The target is Secreted Protein from Streptomyces leeuwenhoekii: MKTRKIGAALTVALAALAYAGAPAAADGHVQRFDGSARVTFYSTGEKLKVCDGRKDGHSAVGRLYRSDTGKTYSVWRRAGVGCSTFNYSMPEGTDVKYRACLGNWNNKTYWGCSVRVDDEA

The starting binder is a nanobody, numbered sequentially rather than by an antibody scheme: QVQLQESGGGLVQAGGSLRLSCAASGRTSSINFMGWYRQAPGKERELVATINRGGVIMYADSVRGRFTIARDNAKNTVYLQMNSLNPEDTAVYYCNALVPLTPNSYPYDYWGQGTQVTVSS

A model of the two together, with the target as the first chain:
Amino acid sequence: MKTRKIGAALTVALAALAYAGAPAAADGHVQRFDGSARVTFYSTGEKLKVCDGRKDGHSAVGRLYRSDTGKTYSVWRRAGVGCSTFNYSMPEGTDVKYRACLGNWNNKTYWGCSVRVDDEA
Amino acid sequence: QVQLQESGGGLVQAGGSLRLSCAASGRTSSINFMGWYRQAPGKERELVATINRGGVIMYADSVRGRFTIARDNAKNTVYLQMNSLNPEDTAVYYCNALVPLTPNSYPYDYWGQGTQVTVSS
Repeated sequence: MKTRKIGAALTVALAALAYAGAPAAADGHVQRFDGSARVTFYSTGEKLKVCDGRKDGHSAVGRLYRSDTGKTYSVWRRAGVGCSTFNYSMPEGTDVKYRACLGNWNNKTYWGCSVRVDDEA
Repeated sequence: QVQLQESGGGLVQAGGSLRLSCAASGRTSSINFMGWYRQAPGKERELVATINRGGVIMYADSVRGRFTIARDNAKNTVYLQMNSLNPEDTAVYYCNALVPLTPNSYPYDYWGQGTQVTVSS
């Protein structure tokens, strides 16, 4: 008679675990649902792309927090419909947080922001 | 050139669970991110979760720890397992696919028709 022993813990269900912690370095994307403002972060090269998808008189604004400076920056697409990509230098492993908003460049206000995405450079 | 077909919405009591599915068809090889947005009455559509082709996941803070997104690249299908539902999760849930996401290109969205999720108290 062969007896079977179930060995060490199966690496099963674990993969189903939801990770609520800080994200690993990766590309990420967030936008307003109608595409009026979109933000993509590229962890390779630390680039932020801000896209304006509507000709509605508003600017698209990326709000970018960087843990290495402790500050949040407004990153503007001012040239109408289309995308602008901004290159940054930041240490590997820098925590970043970003969201896509509408804005008015003349008075530097923003509103209608997407949810915030947490990421890592 | 991409079609998204959603299923799995419905009525559920608070504390319950639902699993949404979204199958992509058409020119799916260029899809980078798939995900879920939701729109509650009187609110704008907001991000719930996304997953890219490489398996990198982002969650909105309001659902982190309760919702799990998963992707089957071979079937071009994304799933959203929603646990511990509460009335504030009541919304129309929309599947989204993003193509392409390179720094030099303008992204395109595709959207499903939406599926209603209603959480009763």

All structures and binding outcomes here are computational predictions, and none has been measured.

## Mutant 1: V56K

With V56K in the binder's CDR2, predicted affinity is much higher. Val56 only rests against target Ala26. Lysine keeps that contact, hydrogen bonds to the Ala26 backbone and forms a salt bridge with target Asp119, so its reach and charge probably both help. Elsewhere, binder Tyr37 meets target Phe33, and binder Asn52 gains a hydrogen bond to the backbone of target Asp27. This mutant becomes the parent, the design on which further mutations are made.

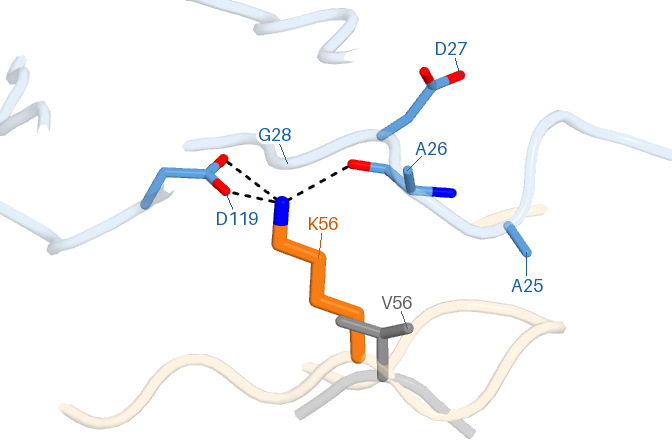
V56K, with the old side chain gray, the new one orange, and target residues including Ala26, Asp27 and Asp119 blue. These views use one predicted model apiece and draw its polar contacts as dashes; the text goes by what most predictions agree on, which may be fewer bonds.

## Mutant 2: P107D

P107D, in CDR3, is expected to reduce affinity sharply. Pro107 lies against target Arg38 and Cys51. Aspartate trades both contacts for a salt bridge with target Lys49, while binder Glu44 loses its bridge to target Arg32. The new charge pair seems a poor substitute for packing, and the parent stays.

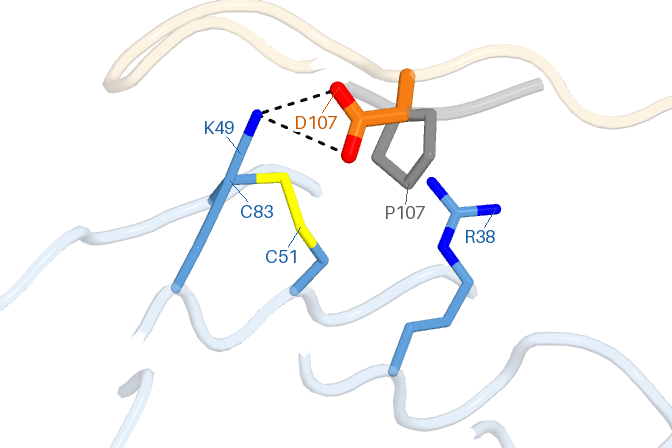
P107D beside target Arg38, Lys49, Cys51 and Cys83.

## Mutant 3: L98E

Predicted affinity is far lower for the CDR3 mutation L98E, which is dropped. Leu98 sits against target His29, and a charged group may be costly to bury there. The mutant cannot be placed reliably on the target, however, so its contacts are unknown.

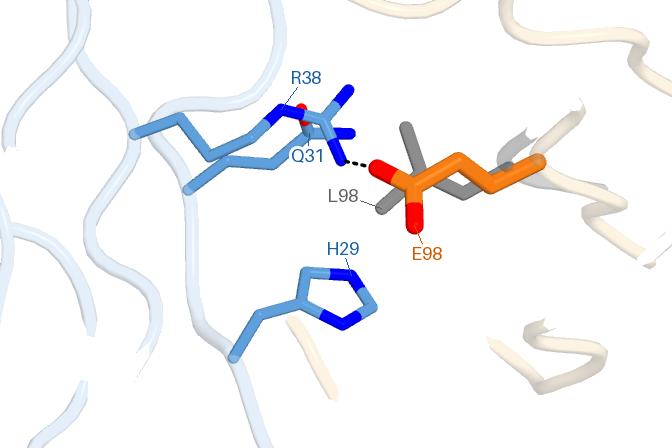
L98E with target His29, Gln31 and Arg38.

## Mutant 4: N52T+K56R+P107F

Combining N52T+K56R+P107F gives a much lower predicted affinity. In CDR2, Thr52 loses the hydrogen bond to the backbone of target Asp27, and Arg56 leaves target Ala26 to pair with Asp27 as well as Asp119. In CDR3, Phe107 touches target His29 and makes a backbone hydrogen bond with Arg38. The binder also shifts. With three simultaneous mutations, this result cannot assign blame, and the parent is kept.

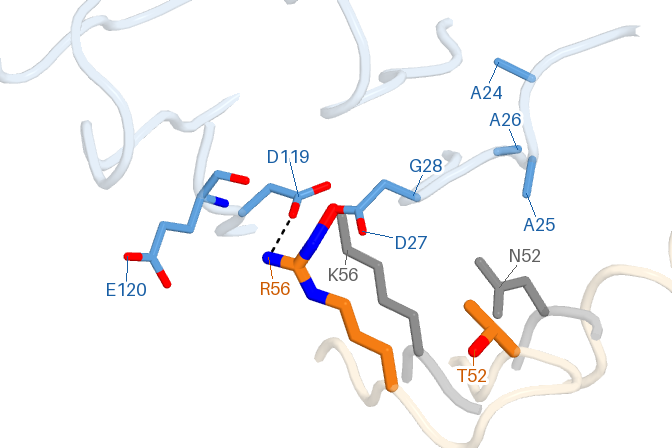
N52T+K56R near target residues including Ala26, Asp27 and Asp119.

## Mutant 5: D109E

D109E lengthens a CDR3 side chain by one carbon and is expected to reduce affinity greatly. Like aspartate, Glu109 hydrogen bonds to target Gln31 and pairs with Arg38. But the binder moves, pulling its Tyr106 off target Gly82 and Cys83, and its Pro107 off target Cys51. Fitting the longer acid apparently costs neighboring packing, so Asp109 stays.

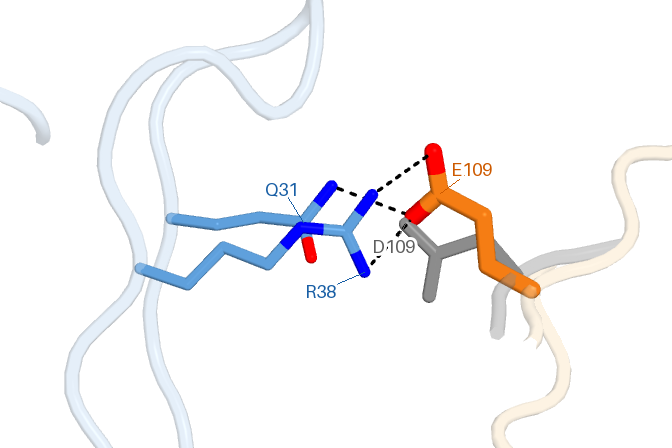
D109E with target Gln31 and Arg38, the old binder overlaid on the new pose.

## Mutant 6: P107F

For P107F alone, predicted affinity is higher. Phe107 gives up target Cys51 but stays against Arg38, adds a backbone hydrogen bond with it and reaches target His29. A broad ring plausibly covers this surface better than proline. Binder Ala60 also meets target Val115, though binder Thr102 loses a backbone hydrogen bond to target Lys49.

This is the new parent. It suggests that the loss in mutant 4 involves N52T, K56R or both.

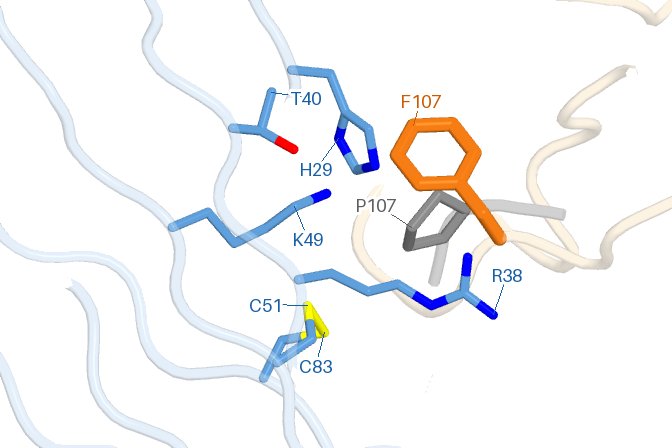
P107F among target residues including His29, Arg38 and Cys51.

## Mutant 7: Y59V

Y59V, in CDR2, leaves predicted affinity about the same and is not adopted. Both tyrosine and valine only graze target Arg116 and Val117, so there is probably little to lose by removing the ring.

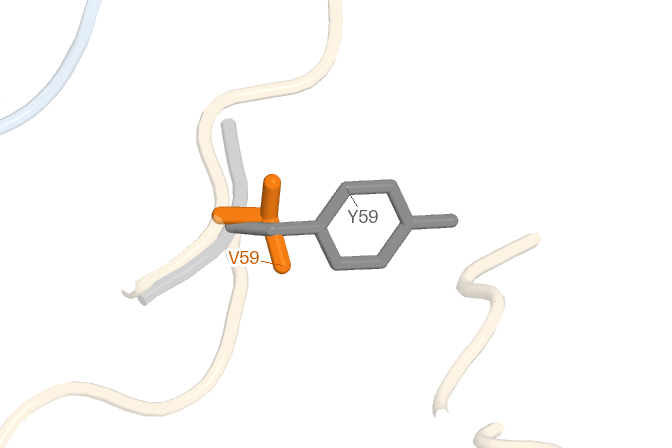
Y59V, with no target residue near enough to draw.

## Mutant 8: S105D

Predicted affinity is essentially unchanged by S105D in CDR3. Ser105 makes only glancing contact with target Lys49 and Cys83, whereas aspartate settles against Lys49 in a salt bridge. The attraction may merely repay the cost of taking water away from two charges. The parent keeps serine.

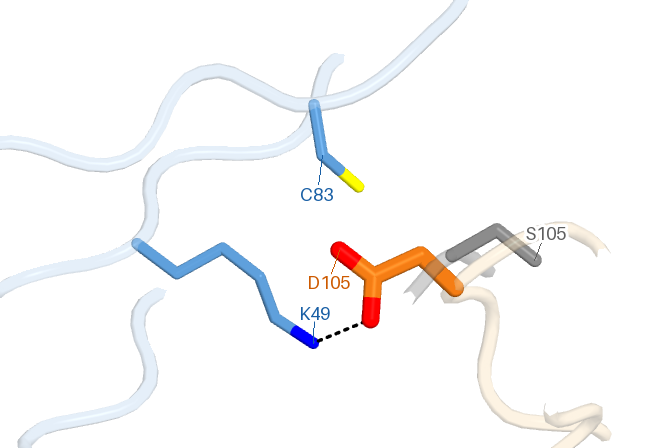
S105D beside target Lys49 and Cys83.

## Mutant 9: P100I+P103G

The CDR3 pair P100I+P103G is expected to enhance affinity. Neither proline holds a lasting target contact in the parent. Gly103 makes none either, and Ile100 just brushes target His29. Instead the binder repositions: its Ser105 meets target Cys83, and its Phe107 meets Cys51 and Cys83, while its Lys56 and Leu98 lose some packing.

Proline restricts the backbone, so the loop may now settle more comfortably. The two effects cannot be separated, and both mutations join the parent.

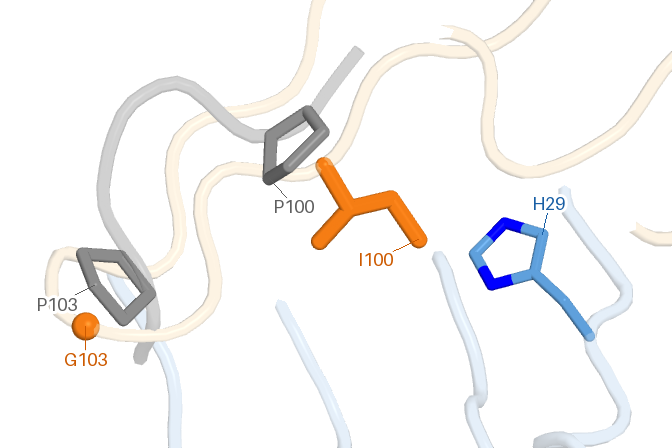
P100I+P103G with target His29.

## Mutant 10: D109A

With D109A, predicted affinity is far lower. Alanine loses both the hydrogen bond to target Gln31 and the salt bridge to Arg38, and the binder shifts. Taken with D109E, this suggests that the site needs a carboxylate at aspartate's particular reach. Asp109 is retained.

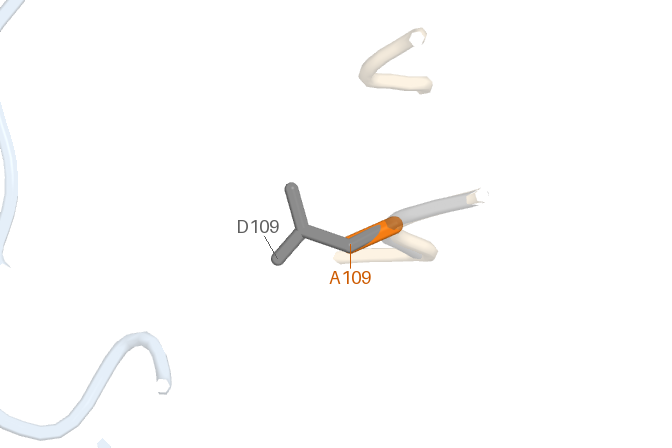
D109A, with the old binder overlaid on the new pose and no target residue near enough to draw.

## Mutant 11: F33S+N52Y

F33S+N52Y, spanning CDR1 and CDR2, is expected to reduce affinity substantially. Binder Phe33 covers target Asp27, Gly28 and His29, whereas serine makes no lasting contact. Tyr52 exchanges the hydrogen bond to the Asp27 backbone for one to the His29 backbone, and lies against Gly28 and His29. The binder shifts, and its Phe107 leaves target Cys83. Either mutation could be responsible, and neither is kept.

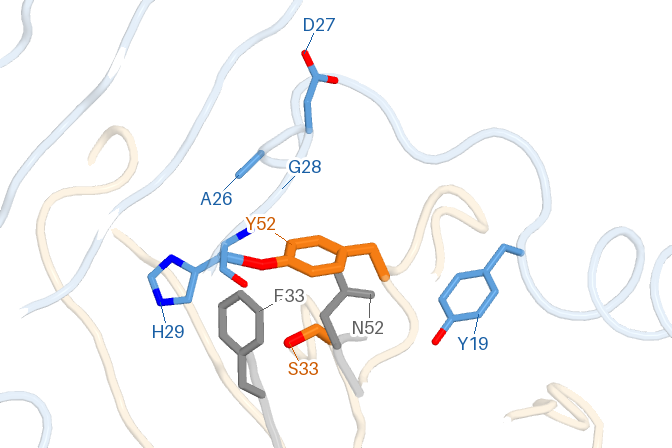
F33S+N52Y near target residues including Asp27, Gly28 and His29.

## Mutant 12: L98S

L98S makes predicted affinity much lower, so Leu98 remains. As with glutamate, no trustworthy bound arrangement emerges. A charged and a small polar replacement both fare badly, which suggests that leucine's nonpolar bulk against target His29 matters.

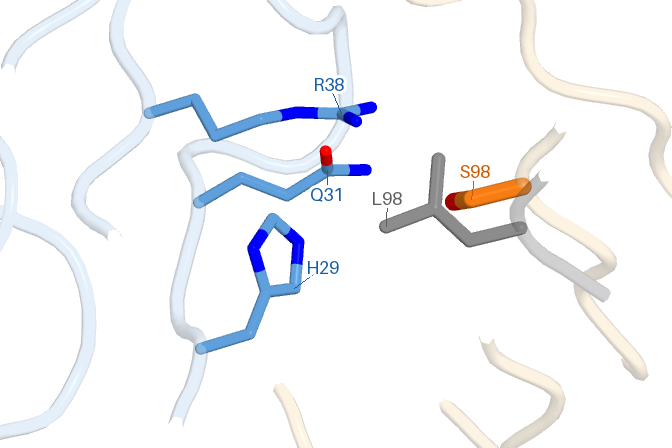
L98S with target His29, Gln31 and Arg38.

## Mutant 13: G54L

G54L, in CDR2, has no appreciable effect on predicted affinity and is set aside. Neither glycine nor leucine engages the target consistently, so the added hydrophobic surface presumably finds no partner.

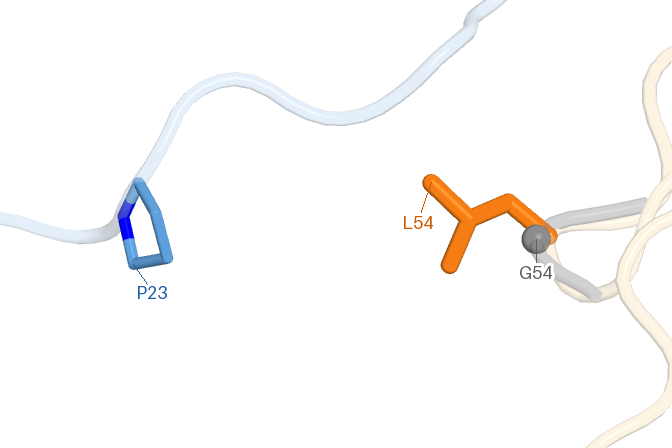
G54L with target Pro23.

## Mutant 14: F33T

Predicted affinity holds roughly level with F33T. Threonine loses the ring's contacts with target Asp27, Gly28 and His29, and the binder moves, shedding packing against target Asp119 and Cys83. The contacts do not explain why this is tolerated. The ring seems dispensable, which casts suspicion on N52Y in mutant 11, although serine need not behave like threonine. The parent is unchanged.

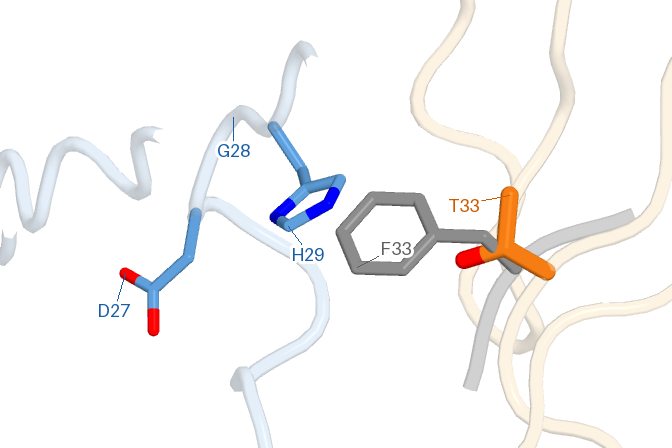
F33T beside target Asp27, Gly28 and His29.

## Mutant 15: N52S+Y59R+N104G

For N52S+Y59R+N104G, predicted affinity is higher. In CDR2, Ser52 gives up the hydrogen bond to target Asp27, and Arg59 only skims target Arg116 and Val117, as tyrosine does. In CDR3, where Asn104 has no stable contact, the backbones of both Gly104 and Gly103 now hydrogen bond to target Lys49.

Glycine's flexibility may let the loop turn toward that lysine, but no mutant isolates N104G. All three mutations are carried forward.

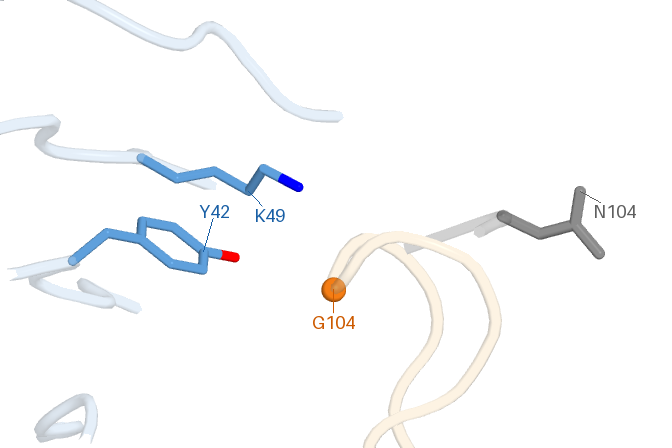
N104G with target Tyr42 and Lys49, the old binder overlaid on the new pose.

## Mutant 16: F107E

F107E is expected to reduce affinity strongly and is discarded. Glutamate still lies against target Arg38 and Cys51 and adds salt bridges to Arg38 and Lys49, but it loses target His29. Binder Gly103 and Ser105 also lose their hydrogen bonds to Lys49. As with P107D, charge pairing seems unable to replace a nonpolar ring, and here it may compete with the loop for the lysine.

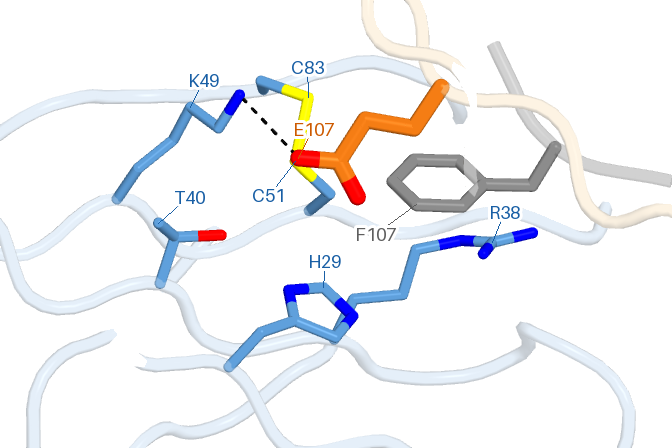
F107E among target residues including His29, Arg38, Lys49 and Cys51.

## What the predictions favor

The best design is mutant 15, which carries N52S+V56K+Y59R+P100I+P103G+N104G+P107F and has a much higher predicted affinity than the starting nanobody. Its sequence is: QVQLQESGGGLVQAGGSLRLSCAASGRTSSINFMGWYRQAPGKERELVATISRGGKIMRADSVRGRFTIARDNAKNTVYLQMNSLNPEDTAVYYCNALVILTGGSYFYDYWGQGTQVTVSS

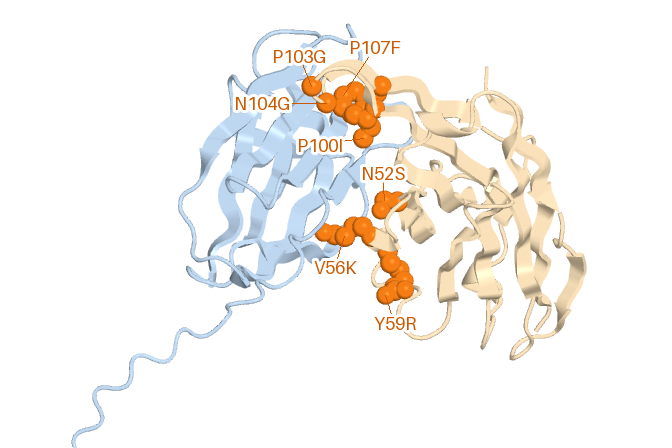
The final complex, with the target pale blue, the binder pale orange and side chains that differ from the start as orange spheres.

The predictions favor nonpolar packing around target His29, Arg38 and Cys51, supplied by binder Leu98 and an aromatic ring at 107. They also favor two well-placed charges: binder Asp109 facing target Gln31 and Arg38, and binder Lys56 reaching target Ala26 and Asp119. Glycines at binder positions 103 and 104, whose backbones meet target Lys49, appear useful too, though each is tested only alongside other mutations.

The framework adds modelled contacts whose importance is untested: binder Tyr37, Glu44, Arg45 and Trp111 surround target Phe33, and binder Leu47 and Ala60 cover target Val115. Binder positions 33, 54, 59 and 105 each tolerate the one mutation tried there alone.

The predictions argue against polar residues at binder position 98, acids at 107, and lengthening or removing the acid at 109. On this target, an extra salt bridge is not expected to enhance affinity when it comes at the expense of that central packing.